Client: The target is sulfur carrier protein ThiS from a Nitrososphaeria archaeon: MTKVRTKYLAAMREFTEKPGEEIELPENATITTYIEEILKRYPEAKKYLLSNDGKLRDGINVAVNGDVVPRSRYEQTLLRDGDEVVIIPPIAGG

The starting nanobody, numbered sequentially along its chain, is: QVQLQESGGGLVQAGGSLRLSCAASGSISSSAVMGWYRQAPGKQREFVAISYGGIRIYAGSVKGRFTISRDNAKNTVYLQMNSLEPEDTAVYYCNVFQDFEDYWGQGTQVTVSA

Folding the sequences together gives this model.
Amino acid sequence: MTKVRTKYLAAMREFTEKPGEEIELPENATITTYIEEILKRYPEAKKYLLSNDGKLRDGINVAVNGDVVPRSRYEQTLLRDGDEVVIIPPIAGG
Amino acid sequence: QVQLQESGGGLVQAGGSLRLSCAASGSISSSAVMGWYRQAPGKQREFVAISYGGIRIYAGSVKGRFTISRDNAKNTVYLQMNSLEPEDTAVYYCNVFQDFEDYWGQGTQVTVSA
């Protein structure tokens, strides 16, 4: 099992009703695994995070330990114990 | 362990500007989430602006008018509010989240007259 720390920004804090938490993930978890777990815990976030075709919305990003990860690497990026994983809302147009 | 003190609120005419400050006591991590929320009478508290590392996030209703900034040396976060509208009238709260601890200030009143 891999334990990661998460922080909930903006609308995610509203959906989860908390500023952050520790998330336990299966061994060999990736960023994709993390997103799936968030949606399992907080299905209300689905319309915010996913487009109608079920893909992550173009403006949504994920940062690991403060570094935004390219979306092409989400399925390949392994998470480690103590990693900080944060969903970053759209910042375009700002 | 962290105490937050907001300042800079007040009464201003529509179209005017205010700058809010939030001074934090104690140590603030560079990875802390710092930001501003607001609550108007009869409404739920809503997100205004957040600073997380180099990332700045704004509510759609304030984008382009409000700017969050952070001075790590002074442990202070600022909210520059330009082109204020009566709909911006609210109590503004400073928030810091770090180390699984959520800290809130007491709030500062901003009133925008037509």

Consultant: Every structure and effect on binding here is computed, not measured.

Client: What does Asp102Asn do to the nanobody?

Consultant: It is predicted to be severely damaging. Asp102, in CDR3, forms a salt bridge with the target's Arg13 and rests against its Pro19. Asparagine is similar in shape but neutral, and the mutant has no reliable docking, so the charge probably matters.

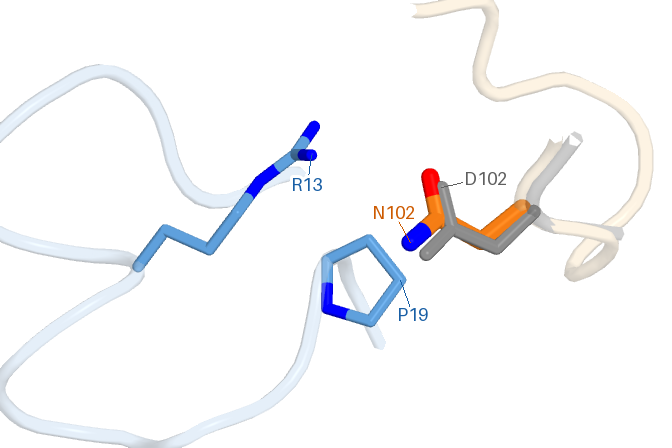
Asp102Asn near the target's Arg13 and Pro19, with the old side chain gray, the new one orange and target residues blue. Dashes in these pictures mark polar contacts in a single prediction; a bond that most other predictions lack is treated as absent in the text.

Client: And Tyr52Leu, in CDR2?

Consultant: The prediction is severe damage, with no trustworthy placement. Tyr52 lies against the target's Leu9, Val86 and Ile88 and hydrogen-bonds to its Glu84. Leucine is hydrophobic too, but lacks the broad ring and the hydroxyl.

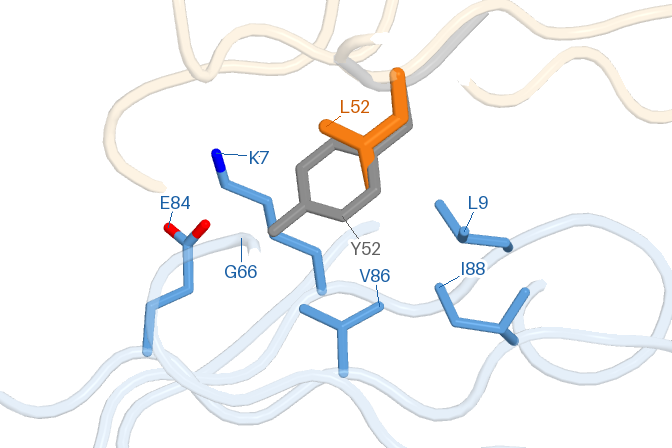
Tyr52Leu laid onto the earlier pose, near the target's Leu9, Glu84, Val86 and Ile88.

Client: What about Asp102Leu?

Consultant: That is predicted to be very damaging, leaving the binding mode uncertain. Leucine might cover the target's Pro19, but it offers Arg13 neither a charge nor a hydrogen bond.

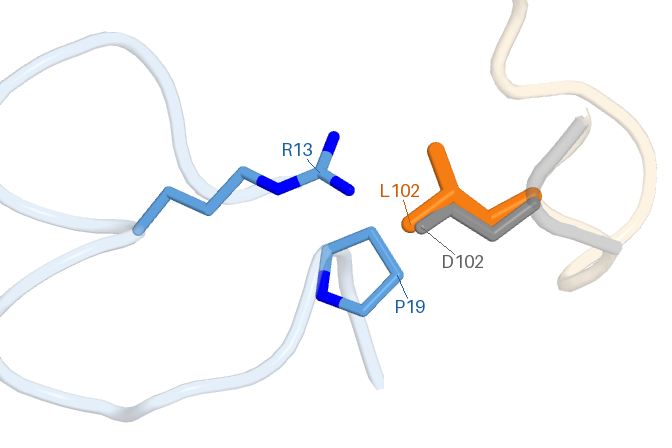
Asp102Leu overlaid on the earlier pose, beside the target's Arg13 and Pro19.

Client: How does Ile55Leu fare?

Consultant: It is predicted to be severely damaging. Ile55, in CDR2, touches the target's Ile88, whereas the mutant cannot be placed with confidence. That contact doesn't explain why merely moving a branch point costs so much.

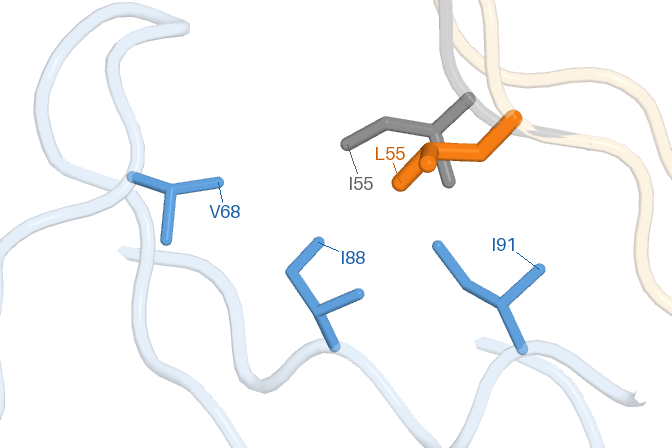
Ile55Leu with the target's Val68, Ile88 and Ile91.

Client: What happens with Asp102Ser?

Consultant: Heavy damage is predicted, and no dependable complex emerges. Serine is polar but short and uncharged, so it probably cannot replace the salt bridge to the target's Arg13.

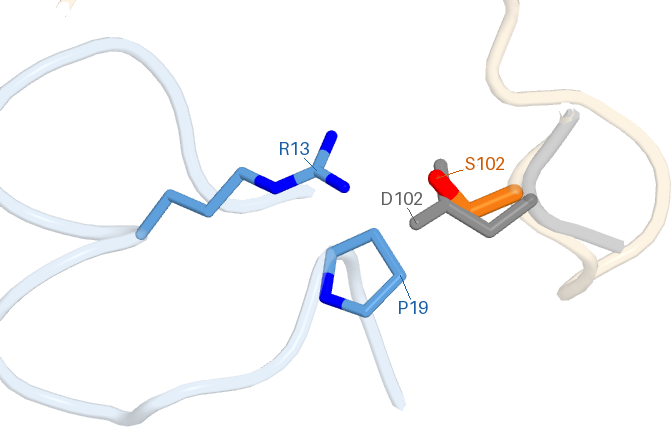
Asp102Ser laid onto the earlier pose, near the target's Arg13 and Pro19.

Client: Take Tyr52Arg/Ile55Val/Phe100Gly together.

Consultant: The combination is predicted to be severely damaging, with no credible docking. It puts a charge where Tyr52 meets hydrophobic target residues, shortens the side chain facing the target's Ile88, and removes the CDR3 ring lying against its Arg5 and Glu21. Any of these could contribute.

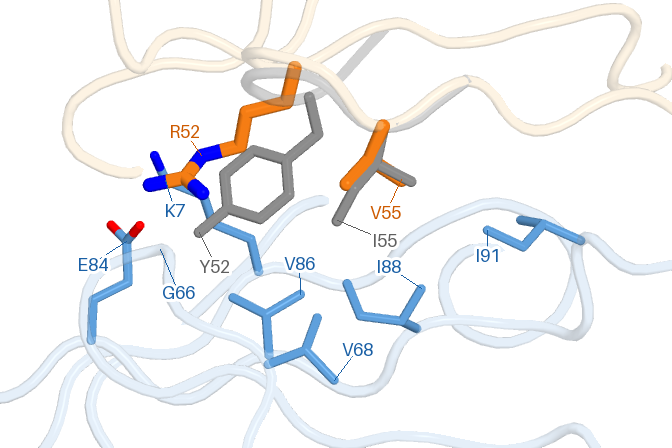
Tyr52Arg and Ile55Val overlaid on the earlier pose, near the target's Glu84, Val86 and Ile88.

Client: What does Ser31Arg do in CDR1?

Consultant: It is predicted to be advantageous, and this mutant replaces the starting design as the incumbent. Ser31 offers only a backbone hydrogen bond to the target's Lys7. Arginine keeps that, reaches the target's Asn65 and forms a salt bridge with its Glu84. The added reach plausibly helps, although the binder's Ile50 loses touch with the target's Ala10.

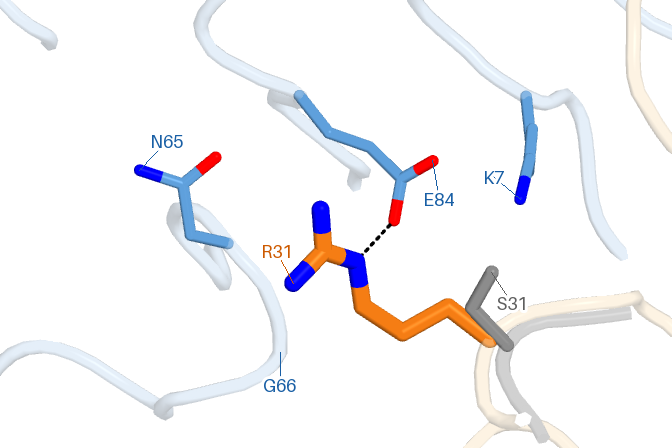
Ser31Arg with the target's Lys7, Asn65 and Glu84.

Client: And Ile55Tyr on that incumbent?

Consultant: It is predicted to be tolerated, with no real change, so the incumbent stays. The ring keeps the contact with the target's Ile88 and extends to its Val68. There seems to be room for bulk, though filling it brings no clear gain here.

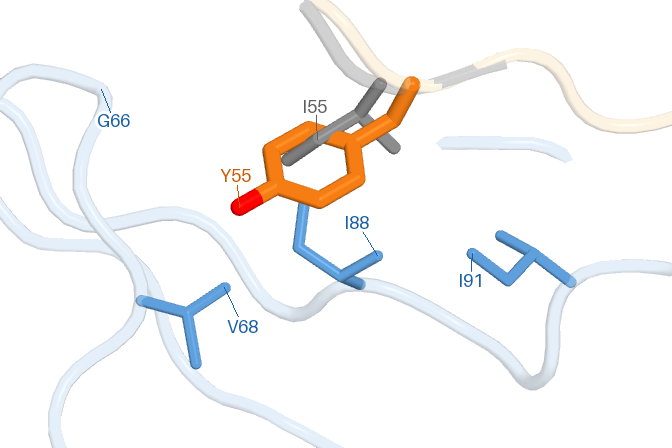
Ile55Tyr near the target's Val68, Ile88 and Ile91.

Client: How about Ile50Leu?

Consultant: This CDR2 swap is predicted to be advantageous and is carried forward. In the incumbent, Ile50 touches only the target's Leu9, while leucine meets both Leu9 and Ala10. Branching farther from the backbone may suit this hydrophobic loop better.

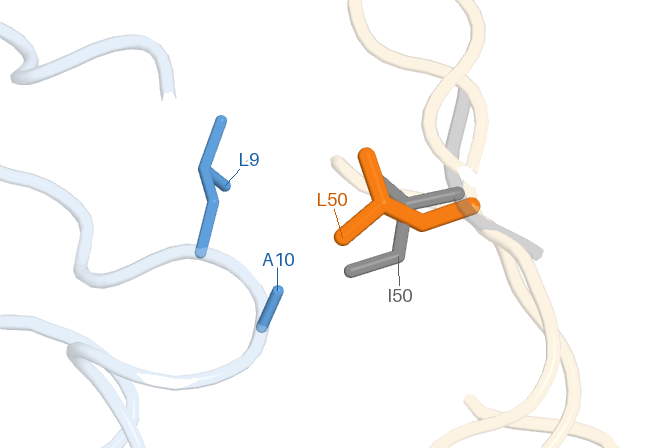
Ile50Leu beside the target's Leu9 and Ala10.

Client: What comes of Phe97Tyr, in CDR3?

Consultant: The prediction is that it is tolerated, making little difference, and it is not adopted. Either ring lies against the target's Lys7, Pro19 and Gly20, and the added hydroxyl finds no partner on the target.

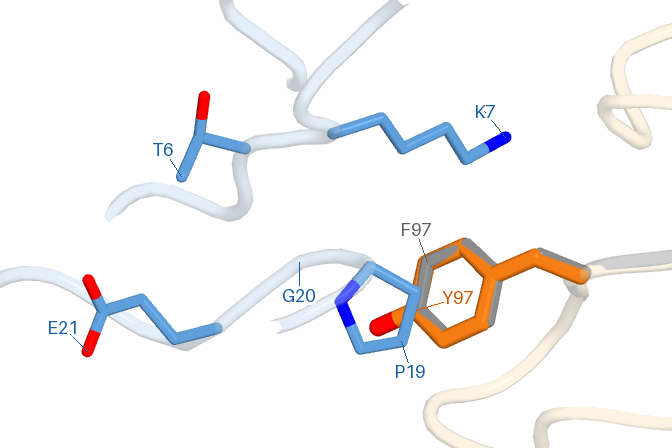
Phe97Tyr with the target's Lys7, Pro19 and Gly20.

Client: And Arg31Leu/Leu50Phe/Ile57Val?

Consultant: Together they are predicted to be severely damaging, and the nanobody shifts on the target. Leu31 keeps the backbone bond and still touches the target's Asn65 and Glu84, but has no salt bridge. Phe50 trades the target's Ala10 for Pro89. Val57, in CDR2, gives up the target's Leu9 and Pro89 and only grazes Ile88.

The binder's Val33 and Tyr52 also leave the target's Leu9, and its framework Phe47 leaves Ala10. New CDR2 contacts with the target's Gly66 and Val68 apparently fail to compensate. No single swap can be blamed.

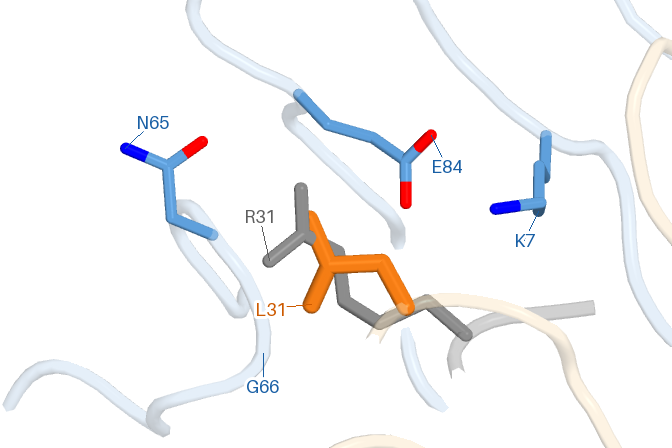
Arg31Leu near the target's Lys7, Asn65 and Glu84.

Client: What about Leu50Arg/Tyr52Asp/Phe100Trp?

Consultant: Severe damage is predicted, with no convincing arrangement of the pair. Two charges replace side chains covering the target's hydrophobic Leu9 region, and a larger ring must fit against its Arg5, Glu21 and Glu22. Burying charge is a plausible cost, but the effects can't be separated.

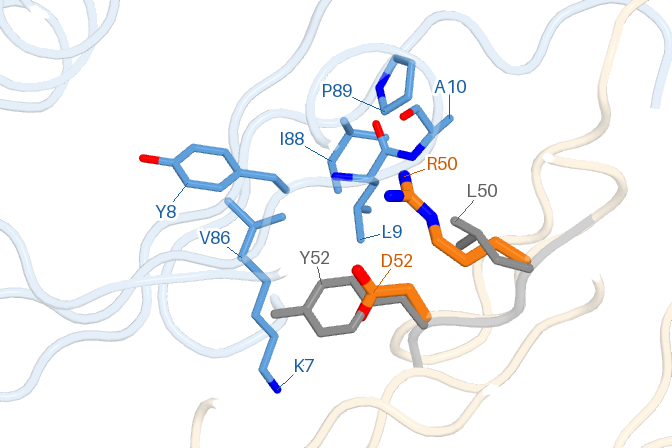
Leu50Arg and Tyr52Asp laid onto the earlier pose, near the target's Leu9, Ala10, Val86 and Ile88.

Client: And Tyr52Glu alone?

Consultant: It is predicted to be very damaging, leaving the docking unresolved. Glutamate removes the ring from the target's Leu9, Val86 and Ile88, and would probably repel its Glu84, which accepts tyrosine's hydrogen bond.

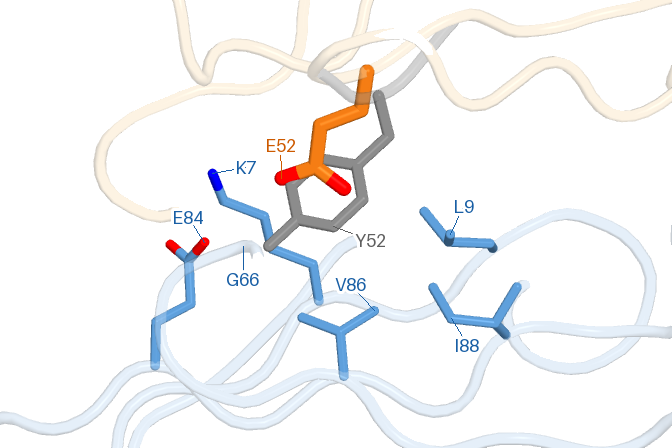
Tyr52Glu overlaid on the earlier pose, near the target's Leu9, Glu84, Val86 and Ile88.

Client: How does Gly54Lys/Ile55Tyr/Phe97Tyr fare?

Consultant: This mutant is predicted to be advantageous and becomes the incumbent. In CDR2, Gly54 has no steady contact, and lysine just brushes the target's Asp67. Tyr55 keeps the incumbent's contacts with the target's Ile88 and Ile91, and adds both packing against Val68 and a hydrogen bond to its backbone. Tyr97 touches the same residues as phenylalanine.

Each tyrosine is neutral alone in an earlier background, and Lys54 is never tried alone, so the credit belongs to the combination.

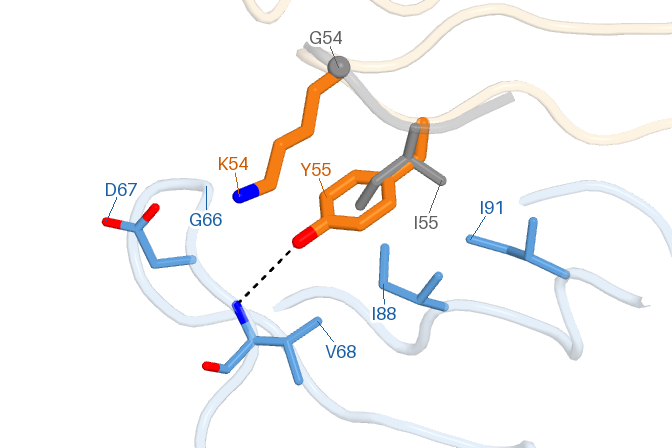
Gly54Lys and Ile55Tyr with the target's Asp67, Val68, Ile88 and Ile91.

Client: What does Tyr52Ile do now?

Consultant: It is predicted to be severely damaging, with no reliable fit. Like leucine, isoleucine cannot hydrogen-bond to the target's Glu84 and offers less surface to its Leu9, Val86 and Ile88. Hydrophobicity alone appears insufficient.

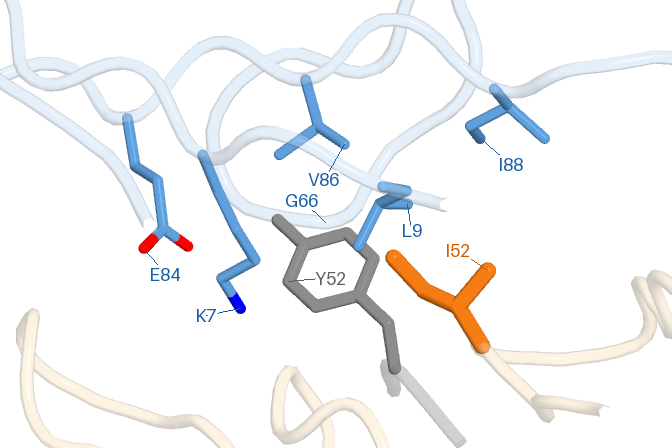
Tyr52Ile near the target's Leu9, Glu84, Val86 and Ile88.

Client: And Arg31Gln?

Consultant: It is predicted to be tolerated, about level with the incumbent, which keeps arginine. Glutamine retains the backbone bond to the target's Lys7 but loses the Glu84 salt bridge and the packing and hydrogen bond at Asn65. Meanwhile, the binder's Tyr55 gains a hydrogen bond to the backbone of the target's Gly66, which may compensate. The salt bridge looks dispensable in this background.

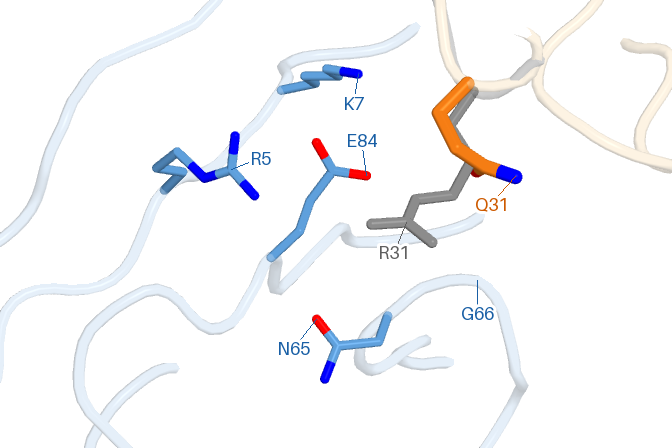
Arg31Gln with the target's Lys7, Asn65, Gly66 and Glu84.

Client: What about Tyr55Gly?

Consultant: The swap is predicted to be severely damaging, and the placement becomes uncertain. Glycine has nothing to lay against the target's Val68, Ile88 and Ile91, nor a hydroxyl for the Val68 backbone. It may also loosen CDR2.

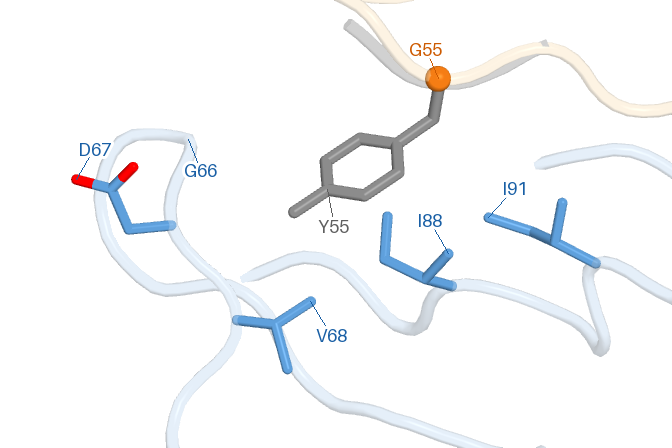
Tyr55Gly laid onto the earlier pose, near the target's Val68, Ile88 and Ile91.

Client: And Asp102Pro?

Consultant: Great damage is predicted, with no well-defined complex. Proline constrains the backbone and, like the other replacements here, removes the negative charge facing the target's Arg13. That shared loss is the likeliest explanation.

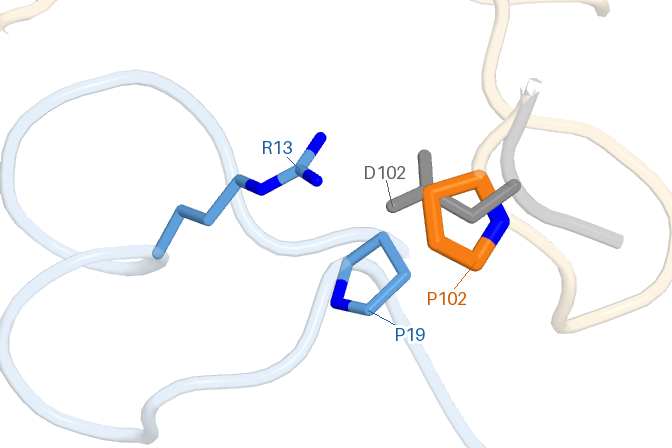
Asp102Pro overlaid on the earlier pose, beside the target's Arg13 and Pro19.

Client: Which design comes out best?

Consultant: The one carrying Ser31Arg/Ile50Leu/Gly54Lys/Ile55Tyr/Phe97Tyr, which is predicted to bind far better than the start, with a confidently modelled interface: QVQLQESGGGLVQAGGSLRLSCAASGSISSRAVMGWYRQAPGKQREFVALSYGKYRIYAGSVKGRFTISRDNAKNTVYLQMNSLEPEDTAVYYCNVYQDFEDYWGQGTQVTVSA

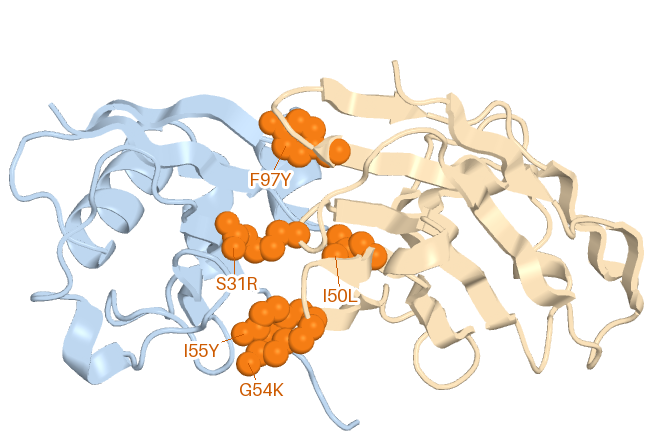
The whole final complex, with the target pale blue, the binder pale orange and side chains that differ from the start as orange spheres.

Client: So what does this target want from a binder?

Consultant: The predictions favor two anchors. One is Asp102, paired with the target's Arg13, which also hydrogen-bonds to the binder's Asn95. The other is Tyr52, covering the target's Leu9, Val86 and Ile88 while bonding to Glu84.

Around them, they favor leucine at binder position 50 against the target's Leu9, and a long polar side chain at 31, arginine or glutamine. Tyr55 suits the target's Val68, Ile88 and Ile91, with its gain seen only alongside Lys54 and Tyr97. Either phenylalanine or tyrosine serves at 97. The binder's Val33, Phe47, Ile57 and Phe100 supply further hydrophobic contact, though none is tested alone.

The predictions argue against uncharged residues at 102, aliphatic or charged replacements at 52, and leucine or glycine at 55.